# Editing a minibinder against ferric uptake regulation protein

The site on this target, the ferric uptake regulation protein from Ignavibacteriota, posed a mixed chemical problem. An extended segment rich in leucine, isoleucine and phenylalanine lay near loops and helices carrying polar groups. A binder had to cover greasy side chains without leaving buried backbone amides and carbonyls short of hydrogen bonds.

Target sequence: MSKLQLNTAALSPTAPIPPISGQTLTRTLLLFIFRPIPNSHHPLDNSAAKDILVEYLKQKKLRPTKERFLLLNEIMRTNGHFDADRLFATVNARGSNVSRATVYNTLDLLVDCGLVSRYRFGENHSRFEKAFGRPRHDHLICLECGDIIEFVNQKLEKIQEEVCSEQKFKPHNSTLQIFGVCAKCQSKKKHQ

Starting binder, 88 residues: MSYMERMMEHKREMMRRMDAIQVREQMDRLMEELRERDRQGRGNVRYQVQRIRNGDGITLIVTIRFSNDDDDNDDNYEMIFVSFFRLQ

A model of the two together, with the target as the first chain:
Amino acid sequence: MSKLQLNTAALSPTAPIPPISGQTLTRTLLLFIFRPIPNSHHPLDNSAAKDILVEYLKQKKLRPTKERFLLLNEIMRTNGHFDADRLFATVNARGSNVSRATVYNTLDLLVDCGLVSRYRFGENHSRFEKAFGRPRHDHLICLECGDIIEFVNQKLEKIQEEVCSEQKFKPHNSTLQIFGVCAKCQSKKKHQ
Amino acid sequence: MSYMERMMEHKREMMRRMDAIQVREQMDRLMEELRERDRQGRGNVRYQVQRIRNGDGITLIVTIRFSNDDDDNDDNYEMIFVSFFRLQ
Repeated sequence: MSKLQLNTAALSPTAPIPPISGQTLTRTLLLFIFRPIPNSHHPLDNSAAKDILVEYLKQKKLRPTKERFLLLNEIMRTNGHFDADRLFATVNARGSNVSRATVYNTLDLLVDCGLVSRYRFGENHSRFEKAFGRPRHDHLICLECGDIIEFVNQKLEKIQEEVCSEQKFKPHNSTLQIFGVCAKCQSKKKHQ
Repeated sequence: MSYMERMMEHKREMMRRMDAIQVREQMDRLMEELRERDRQGRGNVRYQVQRIRNGDGITLIVTIRFSNDDDDNDDNYEMIFVSFFRLQ
């Protein structure tokens, strides 16, 4: 009986950062941000993401162009997954003059610094979503096509809270990922 | 040494050290200090760890929220460490 591994020891602040699949990890950069927040603060917000980008660019000796921050701001306003063409169209429809090359290069940068996550779907498509400060959500992941279905279920969240309370456990973070086969892929197999 | 001075010292030590073992040891010391403060009931310390896989690397984001002087009515502070790791 296999147990689905949803959280690893690497997510604990006190755990070592283990190698992935026996590979060695080398730290290439450390950023430090310290800031005051209001007592009624929400979860991590867009201003923290901006501060991370500022410090990353400084440490990498990269130019803090206004196009990079304009794209970051647009991404932080976006919910769900998007591709580069959608981001390009959205930014330019708002009157910006940002080249397609700038969009791709900035997305690569934001992925490298951890503010954006990249997911591959099919041979020639990448999907993106903001990674930093994203409200908790869970994923259904199709093992056949790679489709990612985001969901939030309040009953599931309450069950997780009840389990933690019953064990007097202080949760810091949680992520549920369910791997399976989506309806499209199930239909496709029936007709093949 | 005030709590803020202690936190800034941890930052300085982490900024000096690029050795993964030394950074881990310094992070463990920081986390133990935060746990000790929590055990003594001094301020509210909450932390969140986010691990983001980006191709050939991992970004670890540790966010720590705490009150500066153990007064629950004081302003809250946020400390964010972003560590970038690359697979060898």

All structures were computed, and each effect came from comparing predicted interfaces, with nothing measured. Every step was made on the baseline, the best design up to that point.

## Step 1: F66I + N76V + I80Q

These edits trimmed an aromatic residue in the binder's second strand, made a loop residue hydrophobic and put an amide in the third strand. The starting design had no reliable placement on the target, so the old residues had no assignable contacts. The variant was less likely to bind, by the model, and was dropped. It could not be placed either, and no single edit could be blamed.

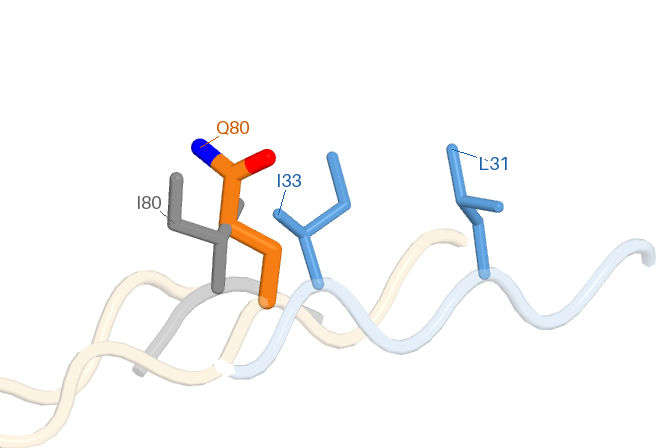
I80Q near target L31 and I33, with the old binder overlaid on the new pose, the old side chain in gray, the new in orange and target residues in blue. Only one of the repeated predictions is pictured each time, with dashes for its possible hydrogen bonds; some don't hold up in repeat predictions, and the text doesn't count them.

## Step 2: R86K

Binder R86, in the third strand and still without known partners, became another positively charged residue. The edit was predicted to be neutral and was not kept. The binding mode remained uncertain, leaving no contacts to interpret.

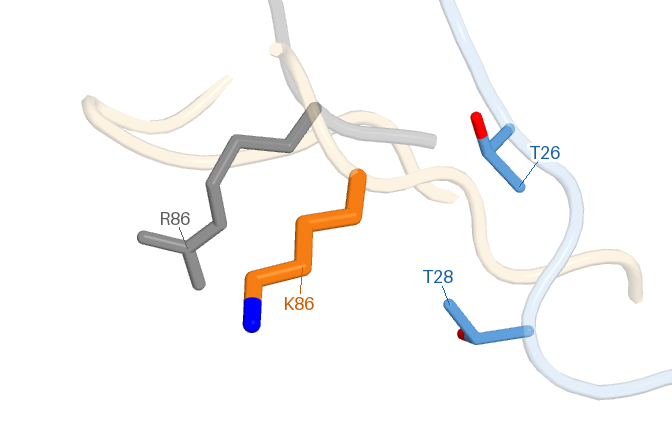
R86K beside target T26 and T28.

## Step 3: T63I

In the second strand, binder T63, whose contacts were likewise unknown, became isoleucine. The modelled interface improved, and this variant became the baseline. I63 rested against target L44 and F132. Both side chains are branched and suit a strand, but isoleucine lacks the hydroxyl and probably matched this hydrophobic patch better.

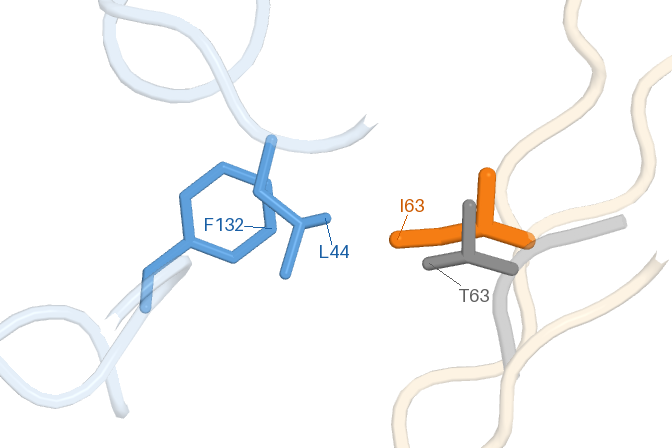
T63I with target L44 and F132.

## Step 4: V23T

Binder V23, a loop residue that only grazed target R27, was replaced by the similarly shaped but polar threonine. Predicted binding was much stronger, and the edit was carried forward.

The binder shifted, leaving T23 in light contact with target Q23, T24 and L25. Binder Q22 gained a backbone hydrogen bond with target L25, binder D19 a salt bridge with target R27, and binder M7 replaced M4 against target F34. Binder M14 and R17 lost their backbone hydrogen bonds to target R27. The benefit probably came from this rearrangement, since threonine itself touched so little.

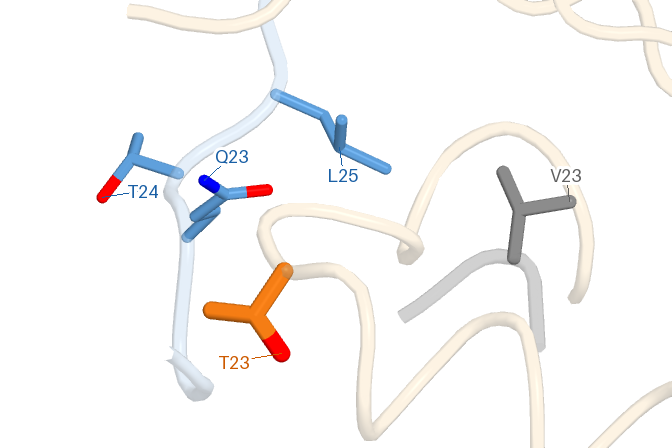
V23T near target Q23, T24 and L25, with the old binder overlaid on the new pose.

## Step 5: F84H

Histidine replaced binder F84, a third-strand residue that paired its backbone with target T28 and L29 and nestled against target L29, L31, Y56 and C113. The modelled interface deteriorated sharply, so F84 stayed.

H84 preserved the backbone bonds but packed only against target L29. Elsewhere, binder S83 gained a hydrogen bond, while binder M27, Q48 and N54 lost contacts. The smaller, more polar ring seemed a poor fit for this hydrophobic pocket.

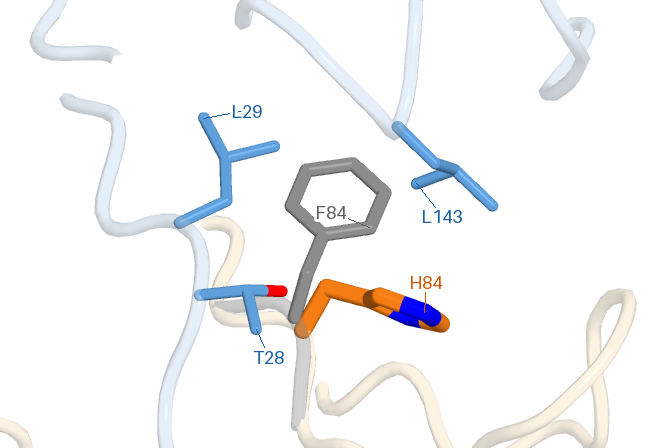
F84H with target T28, L29 and L143, the old binder superimposed on the new pose.

## Step 6: F81L

Binder F81, lying against target F32 from the third strand, became leucine. This was predicted to diminish binding greatly, and the baseline stood. The model could no longer place the binder with confidence. Hydrophobicity alone was apparently insufficient here, perhaps because leucine lacks a flat aromatic face to offer the target's ring.

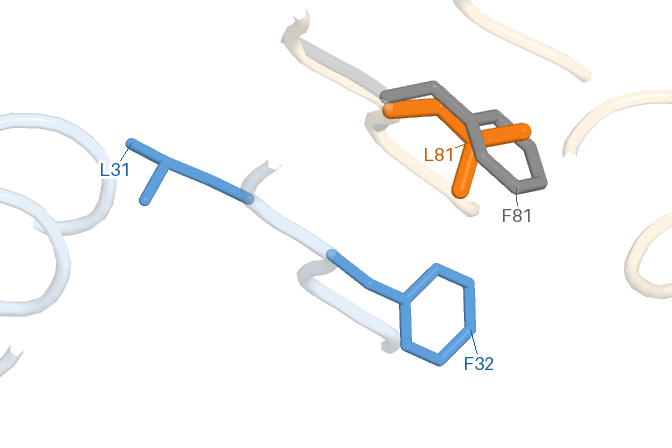
F81L near target L31 and F32, with the variant overlaid on the earlier design's pose.

## Step 7: N76L

Binder N76, in the loop before the third strand, touched target I37 and paired with its backbone. Changing it to leucine left predicted binding about the same, and the edit was not adopted. L76 made both contacts too, suggesting that the backbone mattered more here than side-chain polarity.

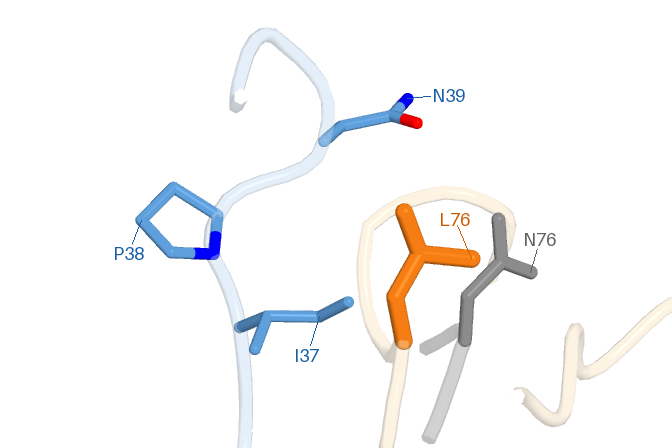
N76L beside target I37, P38 and N39.

## Step 8: D28T + T59N + M79L

Before these edits, binder D28 in the second helix brushed target H172, binder T59 in the second strand sat against target G114, and binder M79 in the third strand covered target F32 and F34. The combination was far less likely to bind, by the model, and was discarded.

No dependable pose remained. Branched leucine may have fitted the aromatic rings less well than flexible methionine, but either of the other edits could have been responsible.

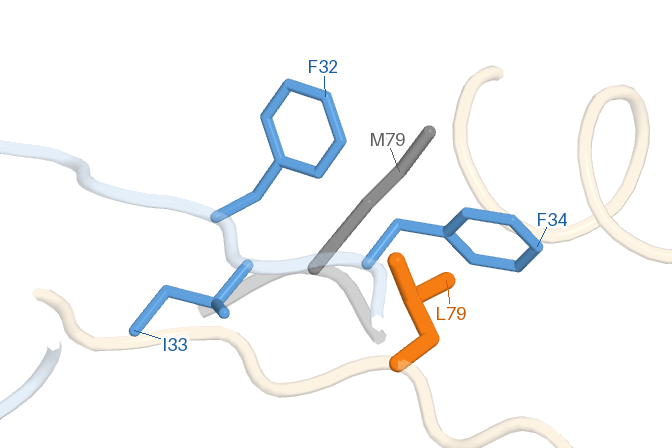
M79L with target F32, I33 and F34.

## Step 9: Q22F

Phenylalanine replaced binder Q22, a loop residue whose backbone bonded to that of target L25. The edit was predicted to be neutral and was left out. F22 retained that bond, which needs no particular side chain. Binder R24 gained a hydrogen bond to target Q23, and binder D28 bonded to and packed against target H172, without a net benefit.

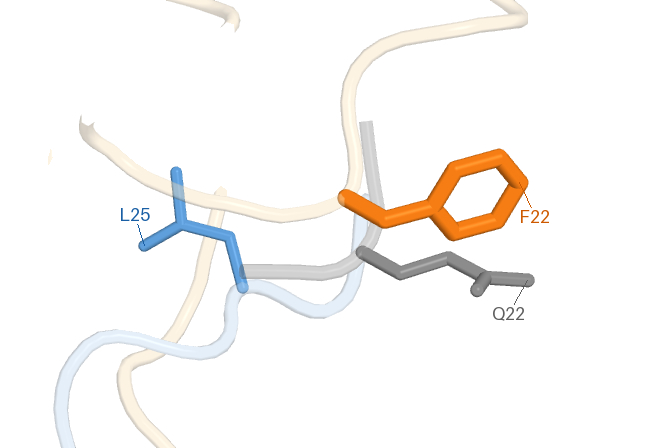
Q22F beside target L25.

## Step 10: R86Q

In the baseline, binder R86 paired its backbone with target T26 and leaned on target T28. Replacing it with uncharged glutamine left the modelled interface about as good, and arginine was retained. Q86 kept the backbone bond but lost the packing, and binder Q48 came away from target L44. As with lysine earlier, the result suggested little need for arginine itself.

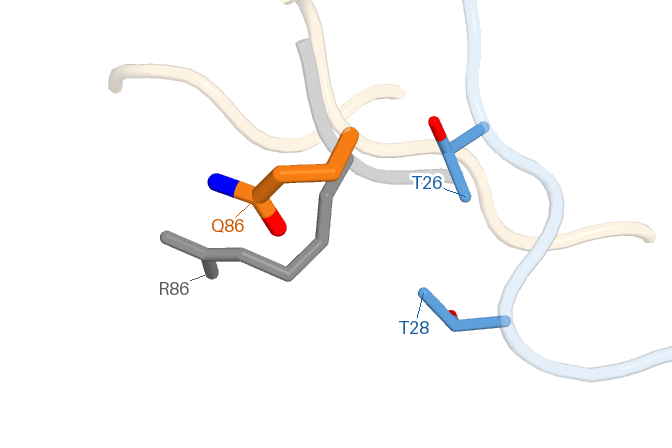
R86Q with target T26 and T28.

## Step 11: N54W

Binder N54, in the first strand, touched target V111 and hydrogen-bonded to the backbone of target V111, V116 and R118. With tryptophan there, predicted binding was much weaker, and the edit was rejected.

W54 lay against target D112 and made none of those bonds. Binder Q48 and T59 also lost their packing on target L44 and G114, respectively. A compact amide can both donate and accept hydrogen bonds, a role the bulky indole probably could not fill.

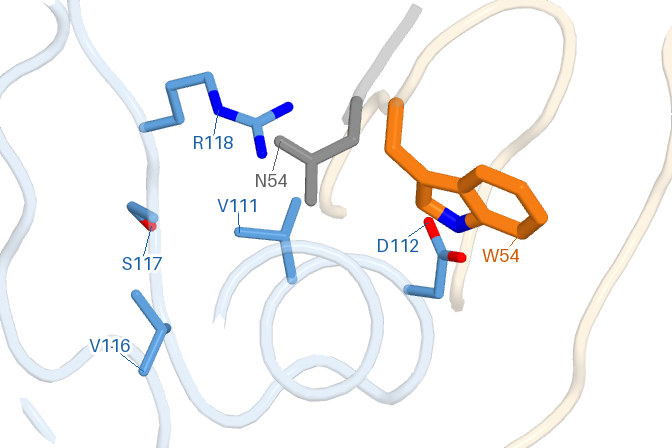
N54W among target V111, D112, V116, S117 and R118.

## Step 12: F84P

Binder F84, with its backbone bonds to target T28 and L29 and its ring among target L29, L31, Y56 and C113, became proline. The edit was predicted to be deleterious and was not kept.

Lacking an amide hydrogen, P84 lost the backbone bond with target L29, although it still bonded to T28 and packed against L29. The other pocket contacts vanished, as did binder N54's bonds to target V111 and V116, while binder M4 and D28 gained contacts. An underfilled pocket could account for both proline and histidine, but the contacts did not explain why proline cost less.

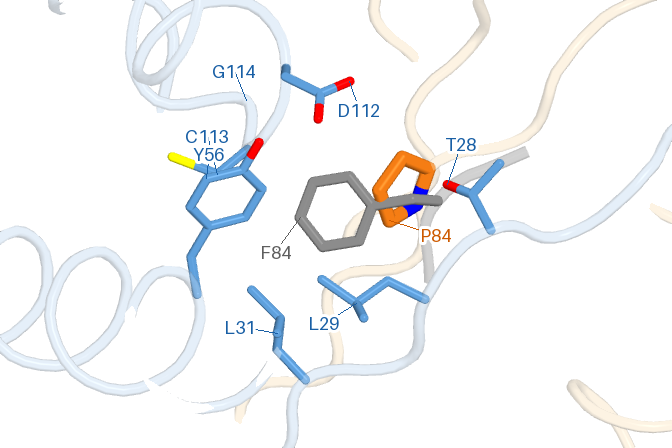
F84P with target T28, L29, L31, Y56 and C113.

## Step 13: Q50F

Binder Q50, in the first strand, rested on target F132 and hydrogen-bonded to the backbone of the flanking A131 and G133. Phenylalanine in its place was predicted to diminish binding severely, so the baseline was unchanged. The variant had no trustworthy placement. Although an aromatic neighbour was available, the ring could not supply the amide's hydrogen bonds, which probably anchored the binder to this loop.

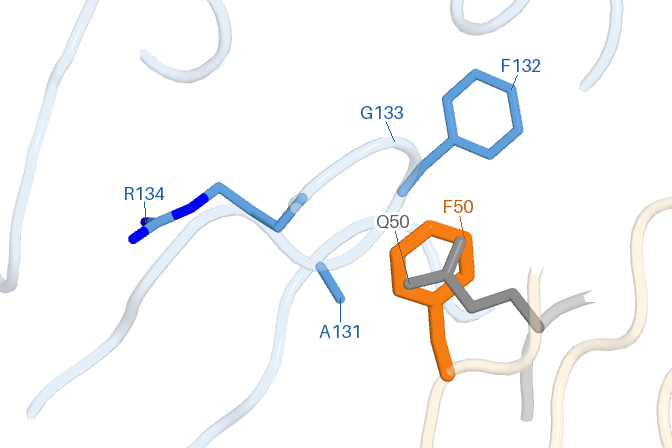
Q50F near target A131, F132, G133 and R134, with the variant overlaid on the earlier design's pose.

## Step 14: D19Q + R24M + Q48N

These edits removed two charges and shortened an amide. Binder D19 in the first helix had formed a salt bridge with target R27, binder R24 in the second helix had paired with the backbone of target Q23, and binder Q48 in the first strand had touched target L44. Together the edits were predicted to boost binding, and all entered the baseline.

Q19 packed against target R27 and L30 and bonded to R27 through its own backbone. M24 kept the backbone pairing and added packing on target Q23 and L25, while binder M27 left L25. N48 only skimmed target P43. Better coverage of the target's leucines may have outweighed the lost salt bridge, but no edit was tested alone.

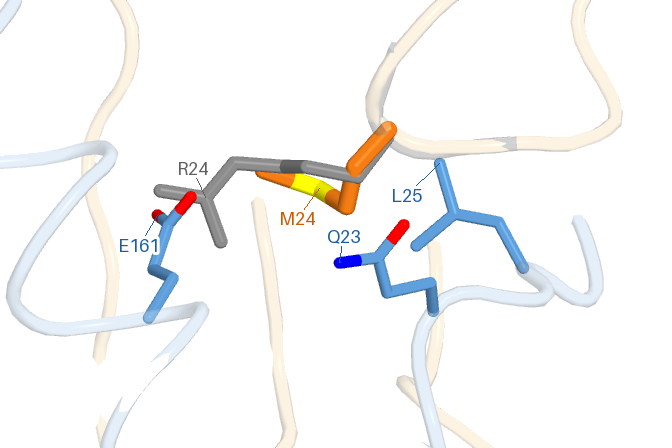
R24M near target Q23, L25 and E161, with the old binder overlaid on the new pose.

## Step 15: M24E

Binder M24, bonded to the backbone of target Q23 and lying against Q23 and L25, became glutamate. Predicted binding was essentially unchanged, and methionine stayed. E24 kept the backbone bond and packed against target L25 and H172, while binder M4 regained target F34. Glutamate's methylene groups may have supplied enough nonpolar surface despite its charge.

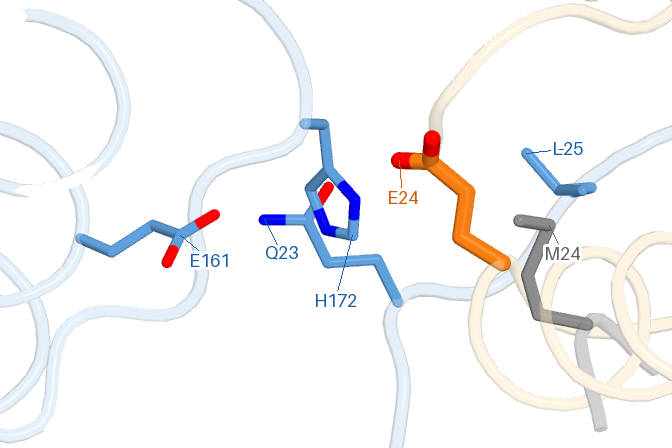
M24E with target Q23, L25, E161 and H172.

## The design with D19Q + V23T + R24M + Q48N + T63I

The best design came from step 14. It had a confidently modelled interface and was far more likely to bind than the start, by the model.

Final sequence: MSYMERMMEHKREMMRRMQAIQTMEQMDRLMEELRERDRQGRGNVRYNVQRIRNGDGITLIVIIRFSNDDDDNDDNYEMIFVSFFRLQ

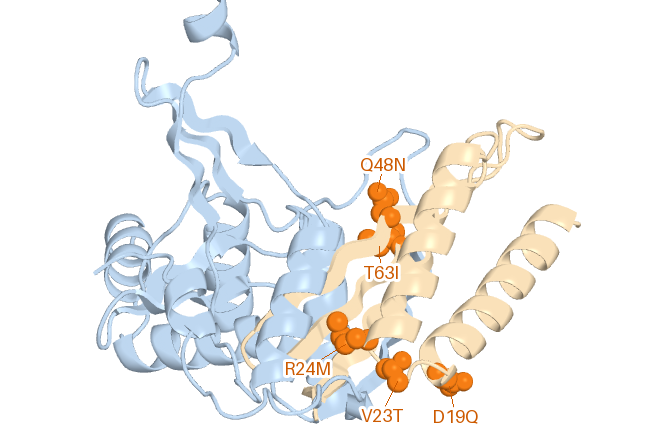
The final complex, with the target pale blue, the binder pale orange and side chains that differ from the start as orange spheres.

The predictions favored a binder whose third strand and adjoining loops paired, backbone to backbone, along target T24 to I37. They preferred phenylalanine at binder 84, in the pocket of target L29, L31, Y56 and C113, and at binder 81, against target F32. Binder 63 was best as a hydrophobic residue facing target L44 and F132, while binder 50 and 54 were best as amides reaching the target's backbone. Threonine was favored over valine at binder 23, and binder Q19, M24 and N48 were favored as a set.

Binder positions 22, 24, 76 and 86, which bonded through their backbones, tolerated the single edits tried. The predictions argued against replacing either phenylalanine with a smaller or more polar residue, putting proline in the pocket position of the pairing strand, or exchanging the amides at binder 50 and 54 for bulky aromatic rings.